Mutating a nanobody against a helix-turn-helix domain-containing protein from Bacillota

The site on this Bacillota helix-turn-helix domain-containing protein posed a problem of mixed chemistry. Its helices and loops set aromatic and aliphatic side chains among amides and charges, so a binder had to cover greasy surface without leaving polar groups buried and unpaired.

Target sequence: MKSIKVMLKPNNKQKTKLFLYANTARFAYNWTIAKQQENFQNSGKFINDSILRKQFTQMKKLDEFNWLNNVSNNVTKQAIKDAC

Starting nanobody: QVQLVESGGGLVQPGGSLRLSCAASGSNFRNSEMGWYRQAPGKQRELVAHIFSTGLTNYADSVKGRFTISRDNAKNTVYLQMNSLKPEDTAVYYCNELRFPEGDSDDDVPPPSSSWGQGTQVTVSS

This is the structural model for those sequences.
Amino acid sequence: MKSIKVMLKPNNKQKTKLFLYANTARFAYNWTIAKQQENFQNSGKFINDSILRKQFTQMKKLDEFNWLNNVSNNVTKQAIKDAC
Amino acid sequence: QVQLVESGGGLVQPGGSLRLSCAASGSNFRNSEMGWYRQAPGKQRELVAHIFSTGLTNYADSVKGRFTISRDNAKNTVYLQMNSLKPEDTAVYYCNELRFPEGDSDDDVPPPSSSWGQGTQVTVSS
């Protein structure tokens, strides 16, 4: 991870990017946990992470969630996989 | 039809506290994701805090440690406790409800429904 060397004294742009990545990954993880708990309550089973990624993609199209598009899709994809 | 009514805004001195409330009417509040957004004059609307149906939370970096979002599913209400208020917290605060379609269909996944309240003004000034 390239940012480890500068994490002790990051500049303002680096701080903003690190917080955005961390906040985005945490959001996607928490969202996935919530959706799977709802799915289990409603149907007795968890759903495939590929379906959750499709749902997450639809959420990112809303203006209020546009900030989720400022990081690589791999960040949110991995967070969704990790929560499953 | 979902209706969201915010309350609790007002004028407060720096370092003060306010508690915002958002009462939701409609079905299935306990499965909804709730959030608070704010918009200052001349600025874009930004996320302040988000709470999932599980009670898990996410905060904007600028408010972490000072603001707390919570929900009461029995009252269909979400709260924002705002402590240690600063002049830069001055904005109109909006409640948002995000609801996903029920089911696990993988055919043509529809977008979730997003609803907004009318907003409540928070002003932090000495």
């Amino acid at each position: 991870m390239k940012s480890i060397k500068v994490m002790l004294k990051p500049n303002n742009k680096q701080k903003t990017k690190l917080f955005l990545y961390a906040n985005t990954a945490r959001f996607a993880y928490n969202w996935t946990i919530a959706k799977q708990q709802e799915n289990f309550q409603n149907s007795g089973k968890f759903i495939n992470d590929s379906i959750l990624r499709k749902q997450f993609t639809q959420m990112k199209k809303l203006d209020e969630f546009n900030w989720l598009n400022n990081v690589s899709n791999n960040v949110t994809k991995q967070a969704i996989k990790d929560a499953c | 039809q979902v209706q969201l009514v915010e309350s609790g805004g007002g004028l407060v001195q720096p370092g003060g506290s306010l508690r915002l409330s958002c009462a939701a009417s409609g079905s299935n509040f306990r499965n909804s994701e709730m959030g608070w957004y704010r918009q200052a004059p001349g600025k874009q609307r930004e996320l302040v805090a988000h709470i999932f149906s599980t009670g898990l939370t996410n905060y904007a970096d600028s408010v972490k440690g000072r603001f707390t979002i919570s929900r009461d599913n029995a009252k269909n209400t979400v709260y924002l406790q705002m402590n240690s208020l600063k002049p830069e917290d001055t904005a109109v605060y909006y409640c948002n409800e995000l609801r996903f379609p029920e089911g696990d269909s993988d055919d043509d996944v529809p977008p979730p429904s997003s609803s907004w309240g009318q907003g409540t003004q928070v002003t932090v000034s000495s």

All structures, and all judgments of whether a mutation strengthened, weakened or preserved binding, were computed rather than measured. Residues were numbered sequentially along each chain, not by an antibody scheme. Each trial was built on and compared with the reference, the best design up to that point, initially the starting nanobody.

Trial 1. F52E replaced a CDR2 phenylalanine that lay against target F27, N30, W31 and A34. According to the structural model, it greatly decreased binding. No reliable pose emerged. The likely cause was the exchange of a broad ring for a charge on a largely nonpolar patch.

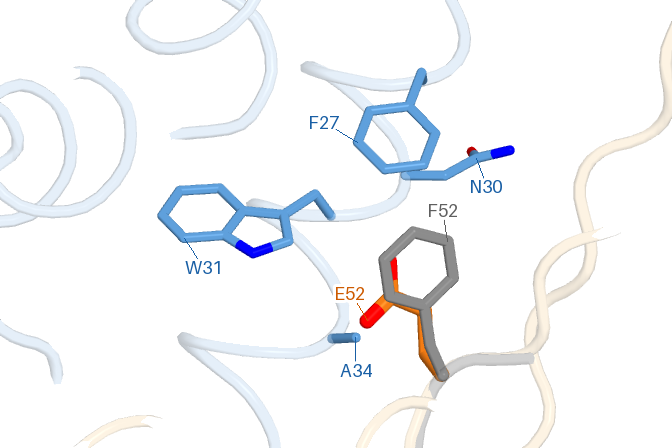
F52E, with the old side chain in gray, the new one in orange, and target F27, N30, W31 and A34 in blue. Each close-up shows one of several predicted models, with close polar atoms joined by dashes; the text goes by what most predictions agree on, which may be fewer bonds.

Trial 2. F52V put a small branched hydrocarbon in place of the same ring. Once it was made, the binder was predicted to grip far more loosely than the reference. Again the complex could not be placed with confidence. Nonpolar character alone seemed insufficient, and the ring's size or flat face probably mattered.

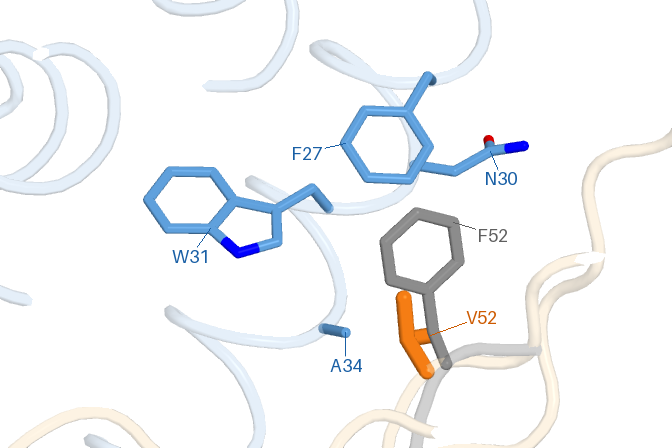
F52V beside target F27, N30, W31 and A34.

Trial 3. H50G removed a CDR2 side chain that rested on target F27 and F65. With this mutation, affinity was expected to fall sharply. The model gave no dependable pose. Glycine presumably left the target's rings uncovered, and may also have loosened the binder's backbone.

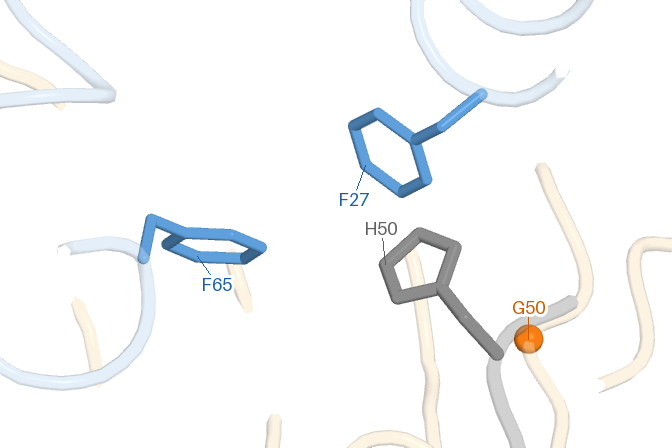
H50G with target F27 and F65.

Trial 4. N96H changed a CDR3 asparagine that only grazed target E64. The change seemed to help predicted binding, and the variant became the reference. H96 hydrogen-bonded to E64 and packed against both E64 and target F65, although binder Y37 lost its hydrogen bond to the E64 backbone. Imidazole probably suited this spot by offering a polar nitrogen to the acid and a ring to its aromatic neighbour.

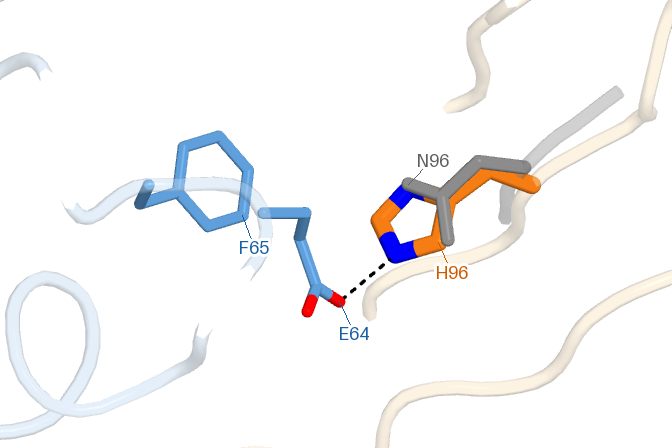
N96H next to target E64 and F65.

Trial 5. L56V shortened a CDR2 leucine that touched target N30 and I33. According to the model, binding was essentially unaffected, and the mutation was not kept. V56 touched only N30. Binder N58 gained a hydrogen bond to target R26, while N58 and the binder's T57 backbone lost theirs to N30, and binder L47 left target W67. These shifts may have roughly cancelled.

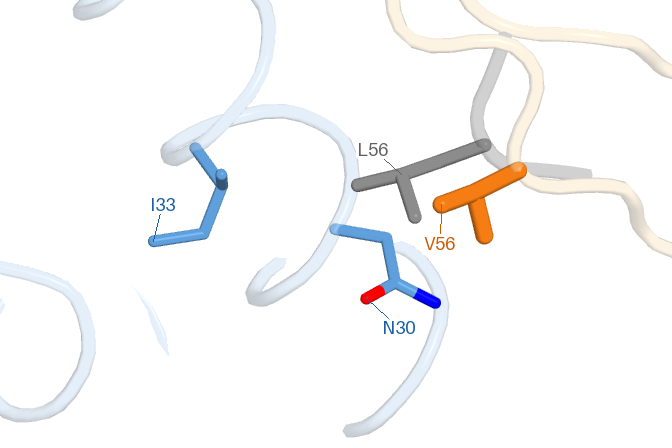
L56V with target N30 and I33.

Trial 6. D104E lengthened a CDR3 acid that brushed target I47 and I51. The binder was predicted to grip about as tightly as the reference, which stood. E104 made no lasting target contact, and binder D106 lost its salt bridge to target K54. That ion pair was apparently worth little, as is common for charges exposed to water.

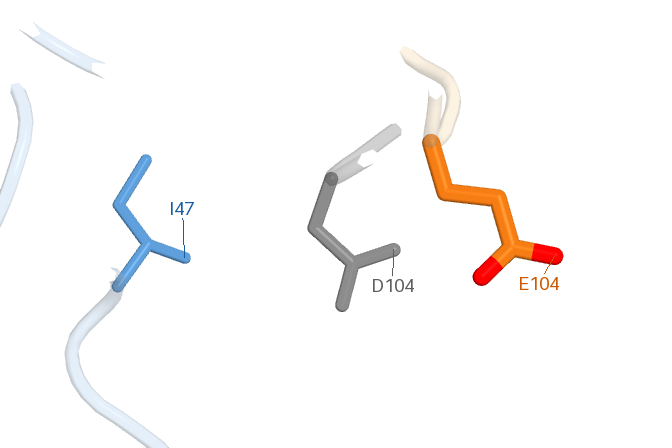
D104E near target I47.

Trial 7. E33W replaced a CDR1 glutamate that hydrogen-bonded to target W31. With tryptophan there, affinity was expected to decrease. No trustworthy pose was available to show new contacts, but the rigid indole may have been too bulky for the space.

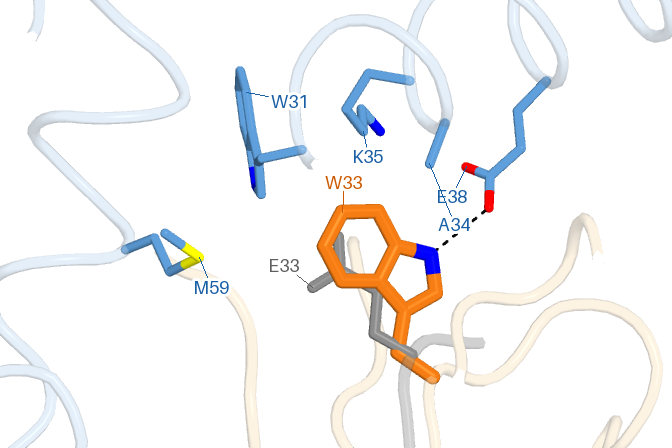
E33W among target W31, A34, K35, E38 and M59.

Trial 8. S105V altered a CDR3 serine in marginal contact with target I51. The change seemed to do nothing to modelled binding and was set aside. Valine also only skimmed I51, so its added hydrocarbon probably stayed unburied. The salt bridge from binder D106 to target K54 again vanished without evident cost.

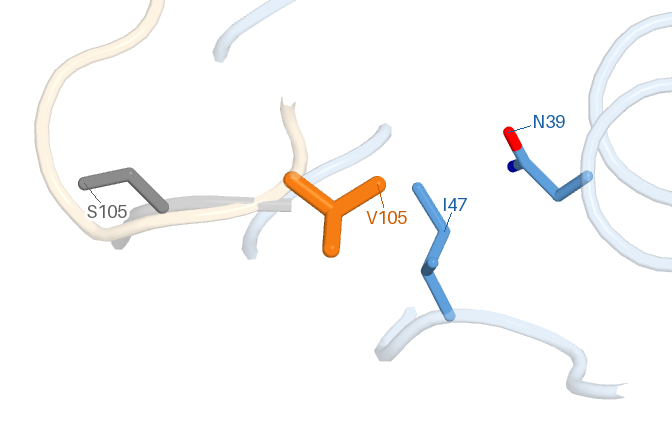
S105V with target N39 and I47.

Trial 9. E33I exchanged the glutamate bonded to target W31 for a branched hydrocarbon. According to the model, binding stayed about the same, and the reference kept E33. Isoleucine scarcely reached W31. Binder Y37 regained its bond to the target E64 backbone, while binder T57 and N58 lost theirs to target N30. The glutamate's hydrogen bond thus appeared dispensable.

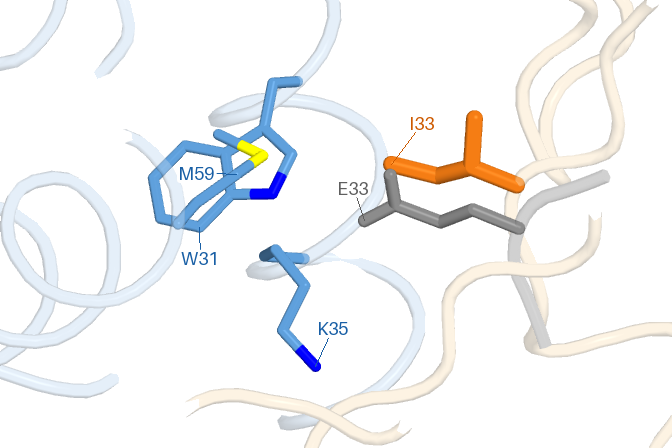
E33I beside target W31, K35 and M59.

Trial 10. V109S replaced a CDR3 valine that leaned on target K54 and Q55. Once it was made, the predicted grip was looser than that of the reference. Serine made only glancing contact with target Q58, and binder F100 came away from Q55. A new salt bridge from binder D107 to K54 apparently could not replace valine's packing on these long side chains.

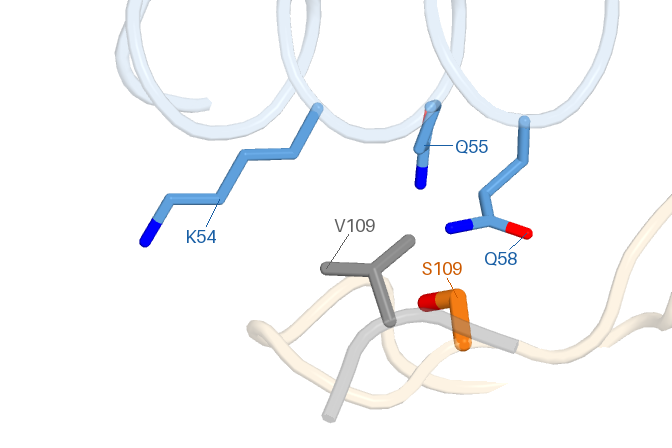
V109S with target K54, Q55 and Q58.

Trial 11. L56R put a long cation in place of the leucine on target N30 and I33. In this case, affinity was expected to drop. Arginine kept both contacts and hydrogen-bonded to N30, and binder D61 gained a salt bridge to target R26. However, binder H50 left target F65, and binder T57 lost its backbone bond to N30. Those losses, perhaps with the cost of desolvating arginine, may have outweighed the gains.

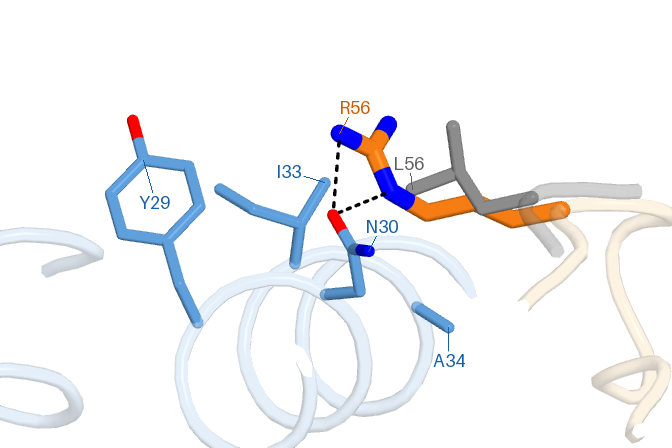
L56R among target Y29, N30, I33 and A34.

Trial 12. P112R replaced a CDR3 proline seated against target Q58 and M59. The change seemed to hurt predicted binding badly, and no convincing pose was found. Proline restricts the backbone as well as supplying a compact nonpolar surface, so its loss may have unsettled the loop.

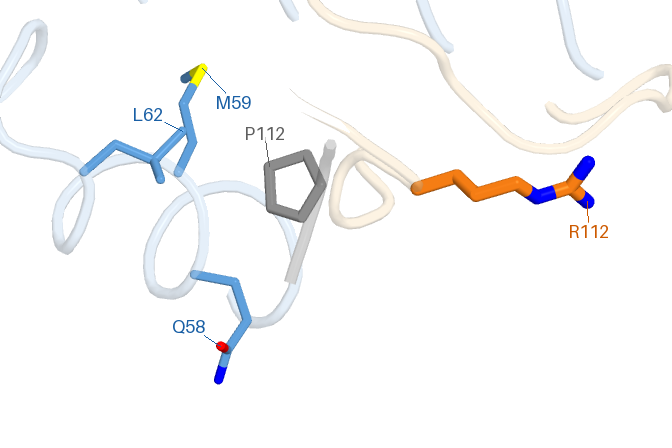
P112R laid onto the earlier design's pose, with target Q58, M59 and L62.

Trial 13. H96Y enlarged the histidine that hydrogen-bonded to target E64 and lay against E64 and F65. According to the model, it decreased binding. Tyrosine retained only the F65 contact. Binder Y37 recovered its bond to the E64 backbone, but binder F100 left target Q55, and binder D106 lost its pairing with target K54. A ring alone seemed inadequate here unless it also engaged the acid.

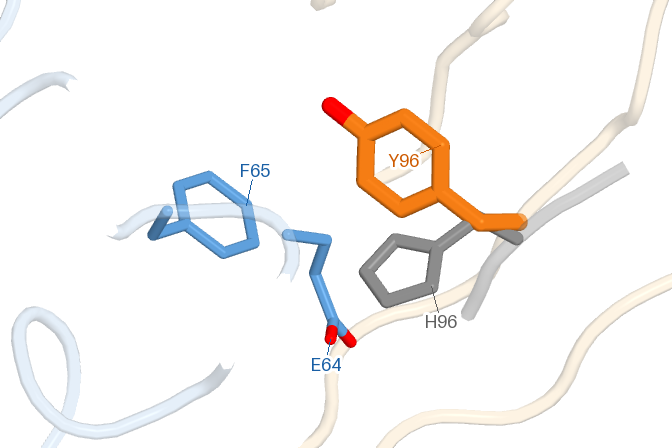
H96Y next to target E64 and F65.

Trial 14. P112L substituted leucine for the proline on target Q58 and M59. With it in place, the binder was predicted to hold far more loosely than the reference, and its pose was uncertain. Since hydrocarbon and cation both fared poorly, proline's compact shape or backbone constraint was probably what counted.

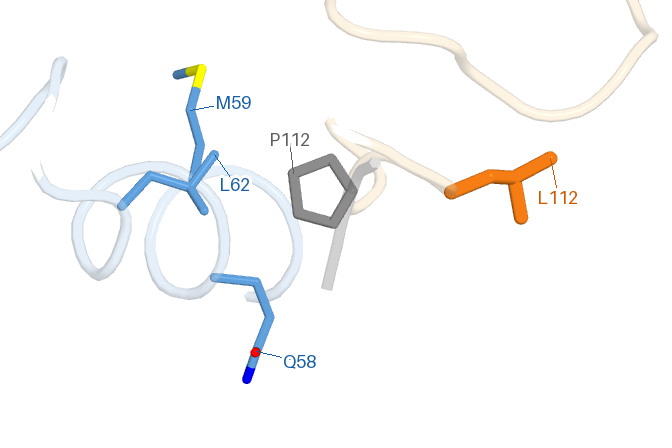
P112L laid onto the earlier design's pose, with target Q58, M59 and L62.

Trial 15. E33L replaced the glutamate bonded to target W31 with leucine. Affinity was expected to increase, and this variant, carrying N96H+E33L, became the reference. L33 packed against target F27 and F65. Binder T54 took over from L56 in touching target I33, while binder L47 left target W67 and binder T57 lost its backbone bond to target N30. Leucine branches farther from the backbone than isoleucine, which probably let it reach the target's phenylalanines without tryptophan's bulk.

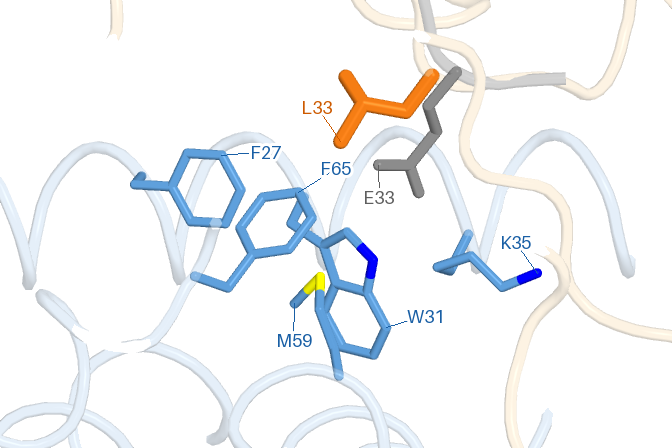
E33L among target F27, W31, K35, M59 and F65.

Trial 16. L56V was made again, on a reference whose L56 touched only target N30. The change seemed to help computed binding and was carried forward. Valine kept that contact, while binder N58 lost its packing against target F27 and its hydrogen bond to N30. The contacts did not explain the gain. Possibly leucine's extra length had become a burden once it no longer reached target I33.

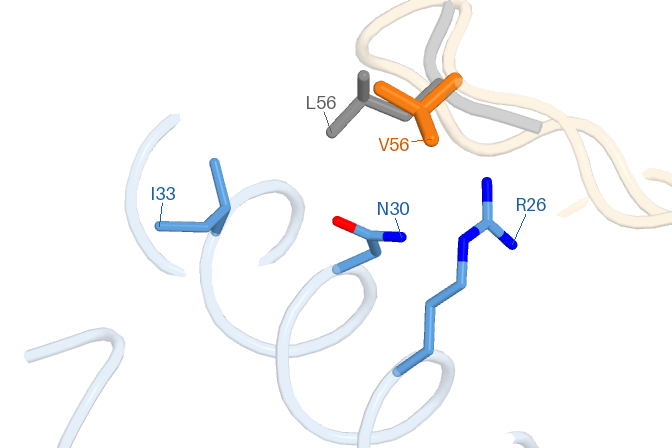
L56V with target R26, N30 and I33.

Trial 17. S113K changed a CDR3 serine that had no persistent contact with the target. According to the model, binding was practically unchanged, so the reference stayed. Lysine found no partner either and probably faced solvent. Binder S114 lost its contact with target L62 at no apparent cost.

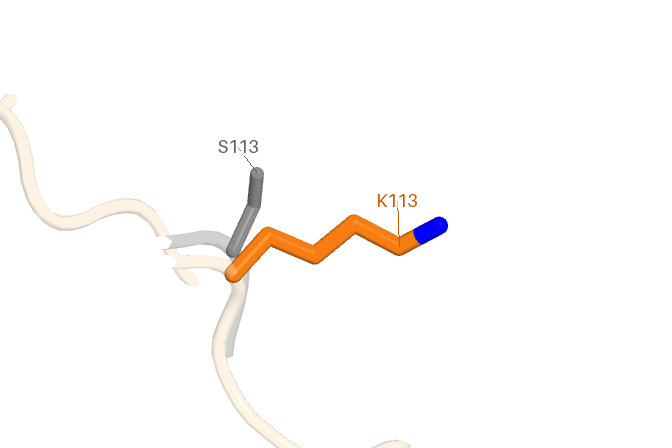
S113K, with no target residue near enough to be drawn.

Trial 18. F100L trimmed a CDR3 phenylalanine that spanned target W31, K35, Q55 and M59. Once it was made, the predicted grip was weaker than that of the reference. Leucine reached only W31 and K35, and binder S53 lost its hydrogen bond and packing with target E38. Gains elsewhere, including a bond from the binder's P101 backbone to K35, apparently did not make up for the ring's wider coverage.

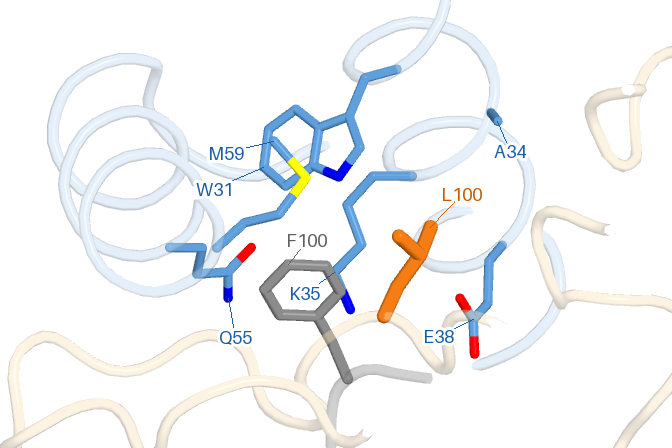
F100L among target W31, A34, K35, E38, Q55 and M59.

Trial 19. L33V shortened the leucine lying on target F27 and F65. With valine there, affinity was expected to fall steeply. V33 reached neither ring and merely brushed target W31. Binder H50 also lost F65, although binder P112 gained contact with target M59. Like isoleucine, valine branches close to the backbone, and being shorter still it probably left a gap over the aromatic patch.

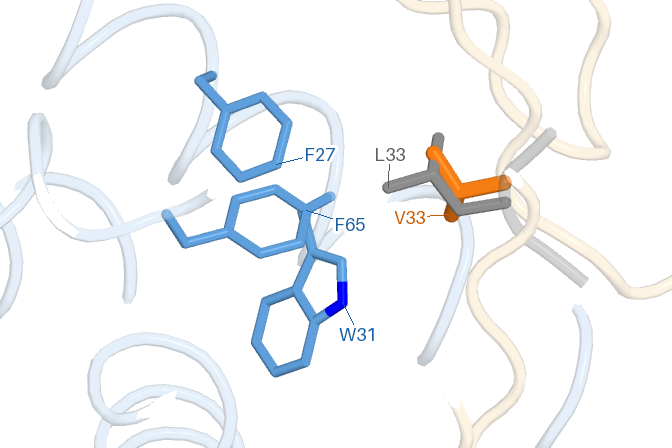
L33V beside target F27, W31 and F65.

The best design overall was that of trial 16, N96H+E33L+L56V. It was predicted to bind far better than the starting nanobody, with moderate confidence in the modelled interface.

Final sequence: QVQLVESGGGLVQPGGSLRLSCAASGSNFRNSLMGWYRQAPGKQRELVAHIFSTGVTNYADSVKGRFTISRDNAKNTVYLQMNSLKPEDTAVYYCHELRFPEGDSDDDVPPPSSSWGQGTQVTVSS

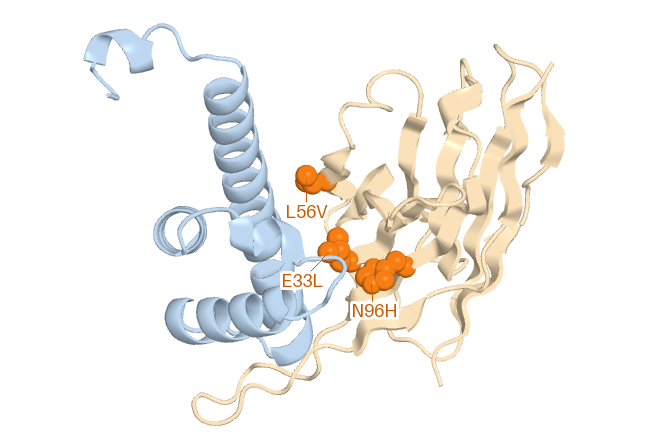
The whole final complex, with the target in pale blue, the binder in pale orange and the side chains that differ from the start as orange spheres.

The predictions favored, above all, well-fitted cover for target F27, W31, M59 and F65. On the binder this meant leucine at 33, histidine at 50 and phenylalanine at 52 and 100, alongside the untested L98. Histidine at 96 served the boundary between target E64 and F65, combining a hydrogen bond with packing. Proline was favored at binder position 112 and valine at 109, while valine at 56 helped only once L33 was present.

The predictions argued against shrinking or removing the binder's rings at 50, 52 and 100, replacing P112, or placing an acid at 52, arginine at 56, tyrosine at 96 or serine at 109. At 33, shape appeared to matter more than hydrophobicity alone, with tryptophan probably too large and valine too short. The mutations at peripheral positions 104, 105 and 113 made little difference, and new salt bridges did not rescue designs that had lost packing.